# Side-chain changes in a minibinder against a HutD family protein

The binding site on this HutD family protein from Acidisoma posed a problem of mixed chemistry. Aromatic and aliphatic patches offered nonpolar surface to bury, while other stretches set arginines close to glutamates. A binder had to cover the oily patches and also accommodate charges of both signs.

Target sequence: MTGWQVIRGADFQAMPWRNGGGTTWEIARGRFPDGAEAEWHWRFSLAEIASNGPFSSFPGIDRLLTVIAGQGIELKIDDAPPRRLLAGEDIAFPGEAAIGCDLLDGPTRDLNIMVDRRVARIWPGRGGRRLQAEAGLILLYAGEEVGLVADDQNLRLAPGDAVIGSAGSVGDVTEGRPVWARIERLSV

Starting binder, 65 residues: DDIVIIITIFNIDGLLVITIIITRRLDDDKVERITITLTFDKDGKLKEIKKYKAIKEADDLADDF

Computed backbone of the complex, before any changes:
């Protein structure tokens, strides 16, 4: 069994927001076989933020957000100084934080990775080209065409495609600059 | 007939983990989500089945960011 699942962008499931302020595309979610009771332990999604407003609260969840397209956002997280994010930039924050989001100039597309902090941690890839998680997952999104050699197989991703890499598998990015992170399970 | 199924597959610690998420509309205001996680050992034997069922307001799915 190869350790890499390609998910085509055409297969993401769109969920428009009630208030009309954006759309979320569910890419994938899952559990770890560790006994912690929860519907999911990790979640991978793409969003379009089309208006100013707050984020939803996710108590017990750690989040990594990356702006992948658009002119940027400004986040006010609890009482911290505001943070501006342009395309390519990421930020980690707890899911229960109070978030206000302002668009700098028009809608953005944003990659969202969430984990249950009881069972795992998120580490952003930030331009690294070697994809490996010891006891977890690789989550990768191709904002442009990406070439990947994974377990001696060549994978080619079109813009909009995603990949999930299994624990212990090794991938090397040969073309393009994907946005990715590794999720590592905590020892219990 | 608005049923959406998402399947996720990965390996960890020699186990194969398959997650099946089934989302369907029950009525104008409510959505049912069923999450089934199957864990197989390296011999292909089923070790564990976890199933979660939740009824969610349709608006909660729209606010899922």
């Amino acid at each position: 069994m190869t350790g890499w699942q390609v998910i085509r962008g055409a297969d993401f499931q769109a969920m428009p927001w009630r208030n009309g302020g954006g759309t979320t595309w569910e890419i994938a979610r899952g559990r770890f076989p560790d006994g912690a009771e929860a519907e999911w332990h990790w979640r991978f999604s793409l969003a379009e933020i089309a208006s100013n407003g707050p984020f939803s609260s996710f108590p017990g969840i750690d989040r990594l957000l990356t702006v992948i397209a658009g002119q940027g956002i400004e986040l006010k997280i609890d009482d911290a100084p505001p943070r501006r994010l342009l395309a390519g930039e990421d930020i980690a924050f707890p899911g229960e934080a109070a978030i206000g989001c302002d668009l700098l100039d028009g809608p953005t597309r944003d990659l969202n990775i969430m984990v249950d902090r009881r069972v795992a941690r998120i580490w952003p890839g930030r331009g690294g080209r070697r994809l490996q998680a010891e006891a977890g997952l690789i989550l990768l999104y191709a904002g442009e065409e990406v070439g990947l050699v994974a377990d001696d197989q060549n994978l080619r991703l079109a813009p909009g495609d995603a990949v999930i890499g299994s624990a212990g598998s090794v991938g090397d990015v040969t073309e393009g600059r994907p946005v990715w992170a590794r999720i590592e399970r905590l020892s219990v | 007939d608005d049923i959406v199924i998402i399947i996720t597959i990965f390996n960890i610690d020699g186990l194969l983990v398959i997650t099946i998420i089934i989302t369907r509309r029950l009525d104008d205001d409510k959505v049912e989500r069923i999450t089934i996680t199957l864990t197989f050992d390296k011999d292909g034997k089923l070790k564990e089945i976890k199933k979660y069922k939740a009824i969610k307001e349709a608006d909660d799915l729209a606010d899922d960011f």

All structures and binding outcomes here were predictions, with no experimental affinity measurements behind them.

In the starting model, the binder's first strand made backbone hydrogen bonds to target Gln5, Ser166 and Ala167. Its other three strands faced the target segment from Arg29 to Glu39, and its tail reached a hydrophobic pocket by target Trp17. Each design was made from, and compared with, the best so far, called the incumbent.

## N11D+R33M+Y52V

The design carrying N11D+R33M+Y52V was predicted to bind much more weakly. Binder Asn11 had bonded through its backbone to target Ser166 and Ala167, binder Arg33 had rested against target Arg29, and binder Tyr52 had contacted target Arg31 and Glu37 through Glu39. The variant could not be placed reliably, so no new contacts could be read and no single change blamed.

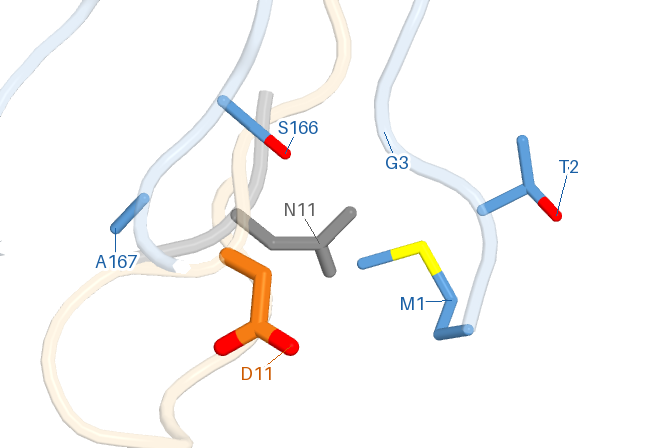
N11D, with the old side chain gray, the new one orange, and target Met1, Thr2, Gly3, Ser166 and Ala167 blue. The close-ups each come from a single predicted structure, whose polar contacts are dashed; some don't hold up in repeat predictions, and the text doesn't count them.

## I21T

With I21T, the binder was predicted to bind more tightly, and this design became the incumbent. Ile21, on the second strand, had lain against target Arg29, which threonine only grazed. A smaller, polar residue may have suited that charged neighbor better, although the model also lost a salt bridge between binder Asp59 and target Arg18.

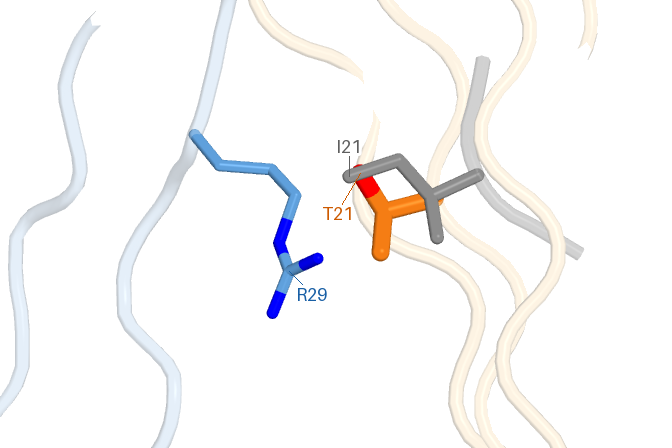
I21T beside target Arg29.

## Y52R+A58W+F65W

Y52R+A58W+F65W gave weaker predicted binding and was dropped. Binder Arg52 formed a salt bridge with target Glu37 but gave up tyrosine's contacts with target Ala38. In the tail, Trp58 reached target Pro16, while Trp65 kept the pocket contacts and added a backbone hydrogen bond to target Arg63. Binder Thr35 also lost its hydrogen bond to target Glu39. The losses clustered around position 52, but the three changes could not be separated.

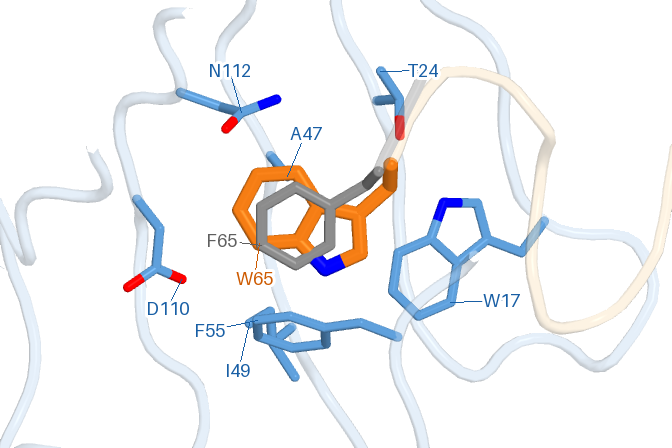
F65W among target Trp17, Thr24, Ala47, Ile49, Phe55, Asp110 and Asn112.

## A54I

The A54I design was predicted to bind more tightly and took over as incumbent, retaining I21T. Alanine, on the fourth strand, had made no lasting contact, whereas isoleucine reached target Glu39. Binder Arg33 also gained a salt bridge to that glutamate. The added surface may have helped, as may the preference of β-branched residues for strands.

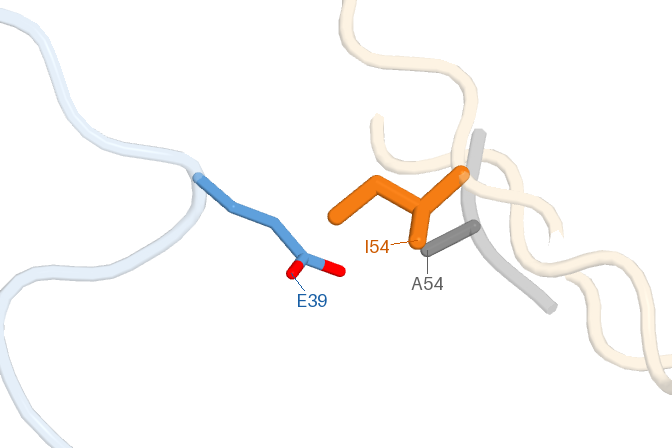
A54I beside target Glu39.

## F65Y

F65Y left predicted binding about the same and was not kept. The binder's terminal phenylalanine had touched target Trp17, Ala47, Ile49, Phe55, Leu65 and Asn112, of which tyrosine retained only Trp17 and Phe55. The contacts did not explain why this cost so little.

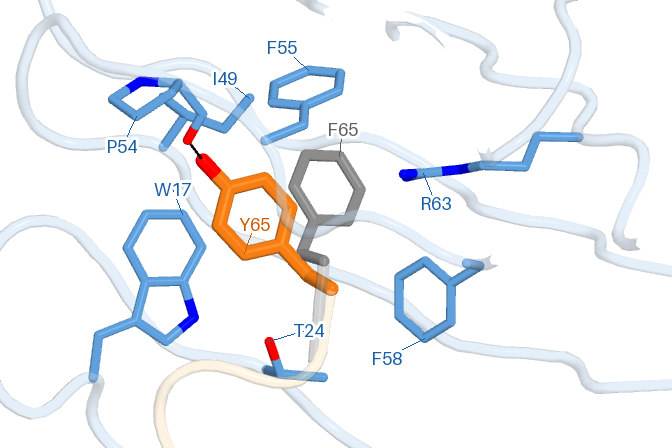
F65Y with target Trp17, Thr24, Ile49, Pro54, Phe55, Phe58 and Arg63.

## L61V

Predicted binding was essentially unchanged by L61V, so the incumbent stayed. This tail residue traded a glancing contact with target Met15 for contact with target Ser56. Binder Ile54 also let go of target Glu39, suggesting that this contact was dispensable.

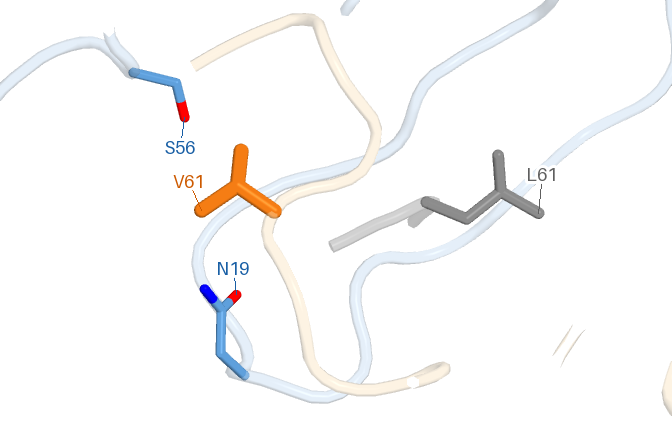
L61V near target Asn19 and Ser56, with the old binder laid onto the new pose.

## R33L

The R33L design was predicted to bind far more weakly. Arg33, on the binder's third strand, had paired with target Glu39 despite lying near the like charge of target Arg29. With leucine, no dependable binding arrangement emerged. This charged patch probably needed a polar, perhaps positive, partner.

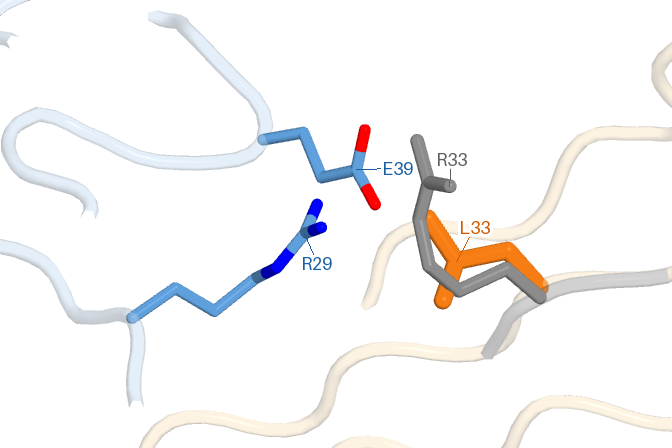
R33L near target Arg29 and Glu39, with the variant laid onto the earlier design's pose.

## T19N

T19N made no appreciable difference to predicted binding and was set aside. The second-strand residue still lay against target Gly30, and asparagine added a hydrogen bond to the backbone of target Arg31. Such bonds often yield little because they replace bonds to water. Elsewhere, small gains came with the loss of binder Phe10's contact with target Trp42.

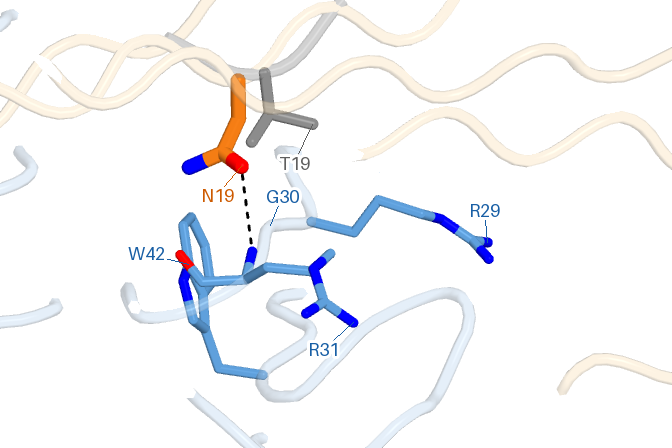
T19N with target Arg29, Gly30, Arg31 and Trp42.

## A62Y

With A62Y, the design was predicted to bind about as tightly as the incumbent, which remained. Binder Ala62 had touched target Trp17 and made a backbone hydrogen bond to it. Tyrosine spread across target Pro16 and Trp17 but lost that bond, plausibly an even trade.

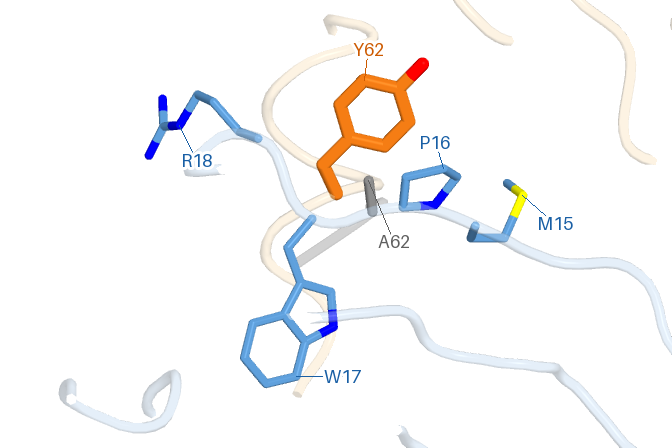
A62Y beside target Met15, Pro16, Trp17 and Arg18.

## Y52R

Y52R alone produced a design predicted to bind much more weakly. On the fourth strand, Tyr52 had nestled against target Arg31, Ala38 and Glu39, hydrogen bonding to Glu37 and the Ala38 backbone. Arginine kept only the Glu39 contact, and binder Thr35 and Thr37 lost contacts too. A flexible cation near target Arg31 apparently could not replace a rigid ring with a hydroxyl. This agreed with both earlier designs that had removed the tyrosine.

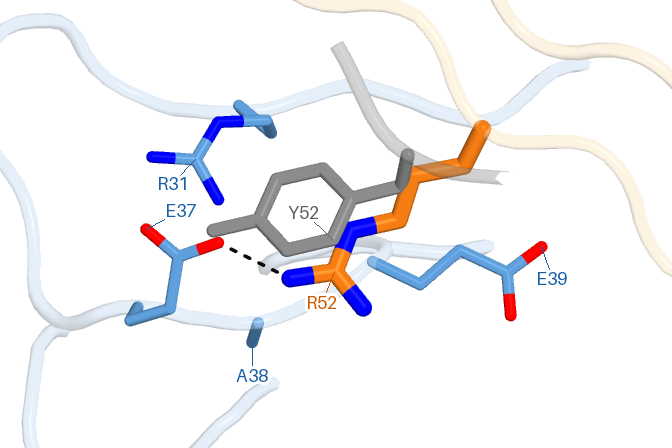
Y52R among target Arg31, Glu37, Ala38 and Glu39.

## I6A

Predicted affinity held about level with I6A, which was not carried forward. Shortening this first-strand side chain removed its contact with target Glu26 and left only a faint one with target Gln13. Hydrocarbon lying against a glutamate had presumably contributed little.

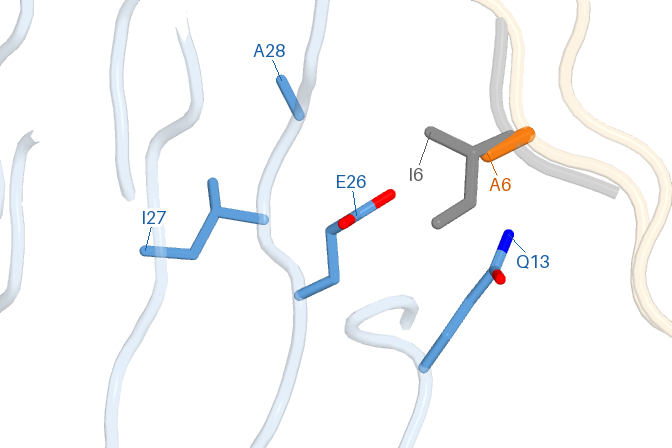
I6A with target Gln13, Glu26, Ile27 and Ala28.

## A62I

The A62I design was predicted to bind much like the incumbent and did not replace it. Isoleucine touched target Pro16, Trp17 and Arg18 but lacked alanine's backbone bond to Trp17. As with tyrosine, extra bulk in this part of the tail brought no evident benefit.

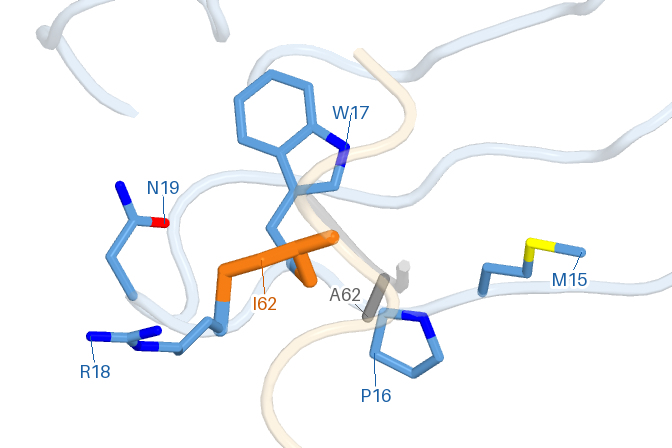
A62I alongside target Met15 through Asn19.

## R33K

R33K scarcely moved predicted binding, and arginine stayed. Lysine exchanged the salt bridge to target Glu39 for one to target Glu26, while lying near target Arg29 and Arg43. Set beside the leucine result, this suggested that positive charge mattered more than the particular acidic partner.

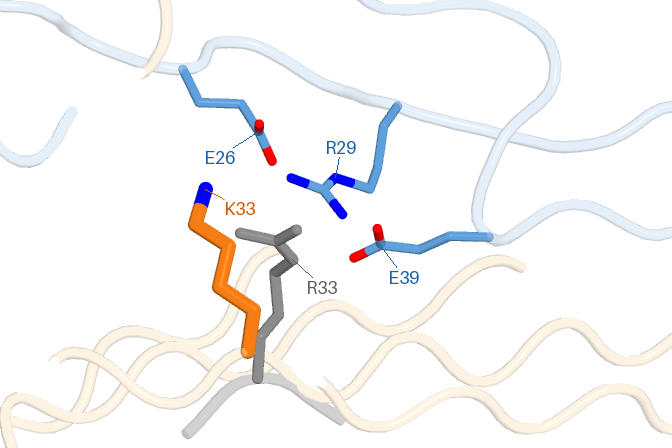
R33K with target Glu26, Arg29 and Glu39.

## D63S

For D63S, the prediction was roughly unchanged binding, and the incumbent stood. This tail residue kept its backbone hydrogen bond to target Ser56 and added one through its side chain, while binder Ile54 lost contact with target Glu39. Again, an extra polar contact seemed worth little.

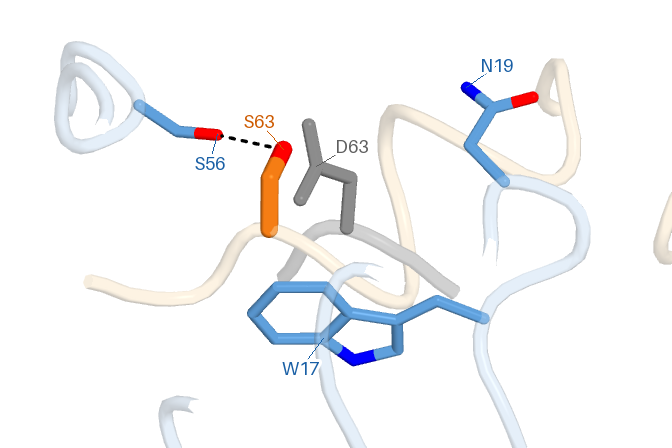
D63S near target Trp17, Asn19 and Ser56.

## D64E

The D64E design was predicted to bind about equally well and was not adopted. The longer acid kept the tail's salt bridge to target Arg43 and added another to target Arg29. It also approached target Glu26, where repulsion may have canceled the gain.

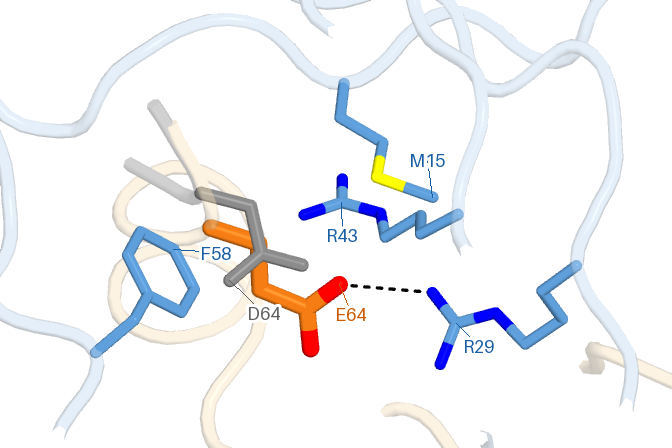
D64E with target Met15, Arg29, Arg43 and Phe58.

## V4T+N11K+R33L

Much weaker binding was predicted for V4T+N11K+R33L. Binder Val4 had touched target Gln13, binder Asn11 had bonded to target Ser166 and Ala167, and binder Arg33 had paired with target Glu39. The variant yielded no trustworthy complex. R33L had been very damaging alone and could account for this, leaving the effects of the other two unknown.

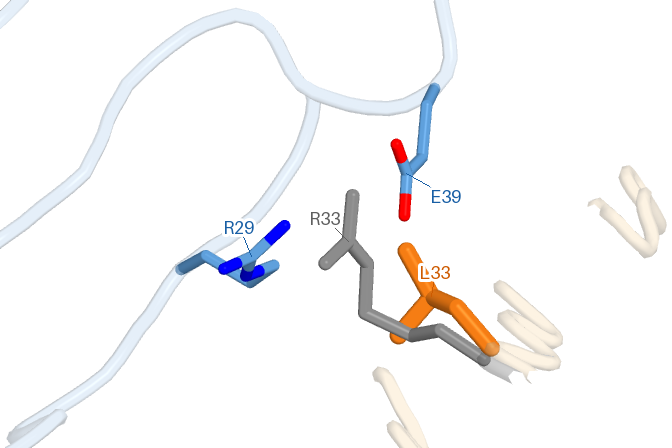
R33L beside target Arg29 and Glu39, with this variant laid onto the earlier design's pose.

## L15I

With L15I, the binder was predicted to bind more weakly, so leucine was retained. Both isomers touched target Pro33 from the second strand. Binder Glu48 lost a hydrogen bond to the backbone of target Asp34, while binder Phe65 gained one to target Arg63. The altered branching may have disturbed the local fit, but the contacts offered no firm explanation.

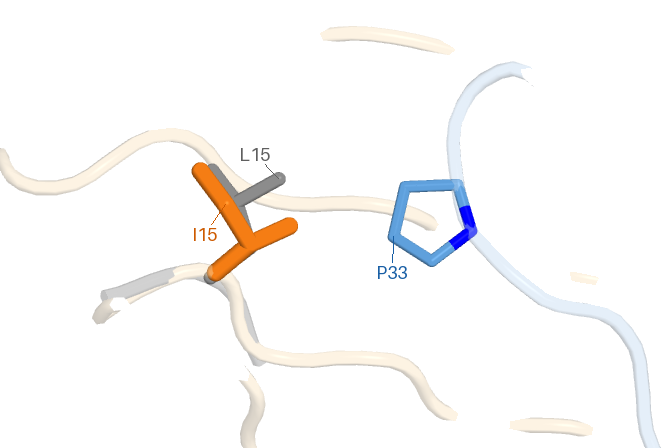
L15I beside target Pro33.

## V4F+I7V+N11Y

The V4F+I7V+N11Y design was predicted to bind more tightly and became the incumbent. Along the first strand, Phe4 still met target Gln13, and Val7 kept the backbone bond to target Gln5. Tyr11 preserved the backbone bonds to target Ser166 and Ala167 while adding contact with target Met1, Thr2 and Ser166. That extra coverage was a plausible cause, but none of these changes was tested alone.

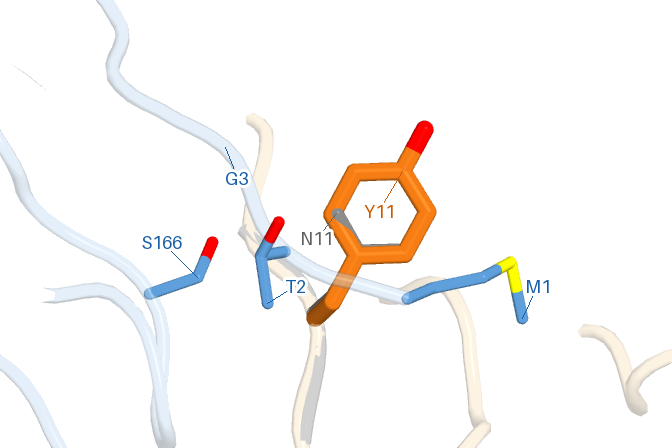
N11Y with target Met1, Thr2, Gly3 and Ser166.

## V4F+I7V+N11Y+I21T+A54I

This last incumbent was the best design overall, and it was predicted to bind much more tightly than the starting binder, with a confidently modeled interface.

Final sequence: DDIFIIVTIFYIDGLLVITITITRRLDDDKVERITITLTFDKDGKLKEIKKYKIIKEADDLADDF

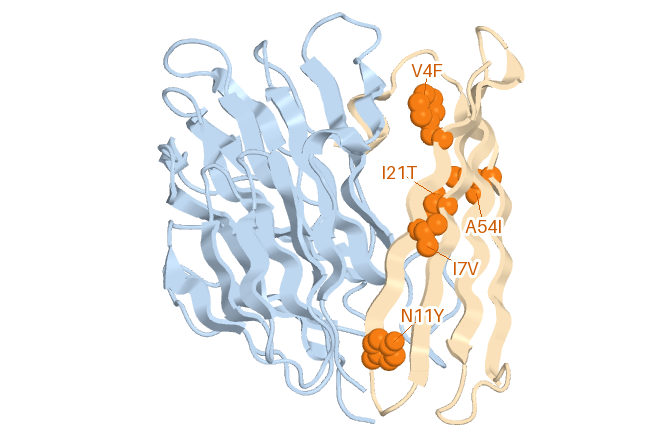
The final complex, with the target pale blue, the binder pale orange, and side chains that differ from the start as orange spheres.

## What the target wanted from a binder

The predictions favored a first strand held by backbone hydrogen bonds at binder positions 7, 9 and 11, with aromatic residues at 4 and 11 and valine at 7 supported only as a set. Binder Phe10, Ile12, Leu15 and Val17 covered the nonpolar surface around target Phe32 and Pro33. Of these, only position 15 was varied, and leucine was preferred to isoleucine. In the tail, an aromatic residue at 65 met the target's Trp17 pocket, with phenylalanine and tyrosine about equivalent.

Opposite the charged segment, the predictions favored tyrosine at binder position 52, arginine or lysine at 33, threonine over isoleucine at 21, and isoleucine over alanine at 54. Extra bulk at 62 and extra polar contacts at 19, 63 or 64 offered little. The clearest things to avoid were a nonpolar side chain at 33 and the loss of Tyr52, particularly to arginine.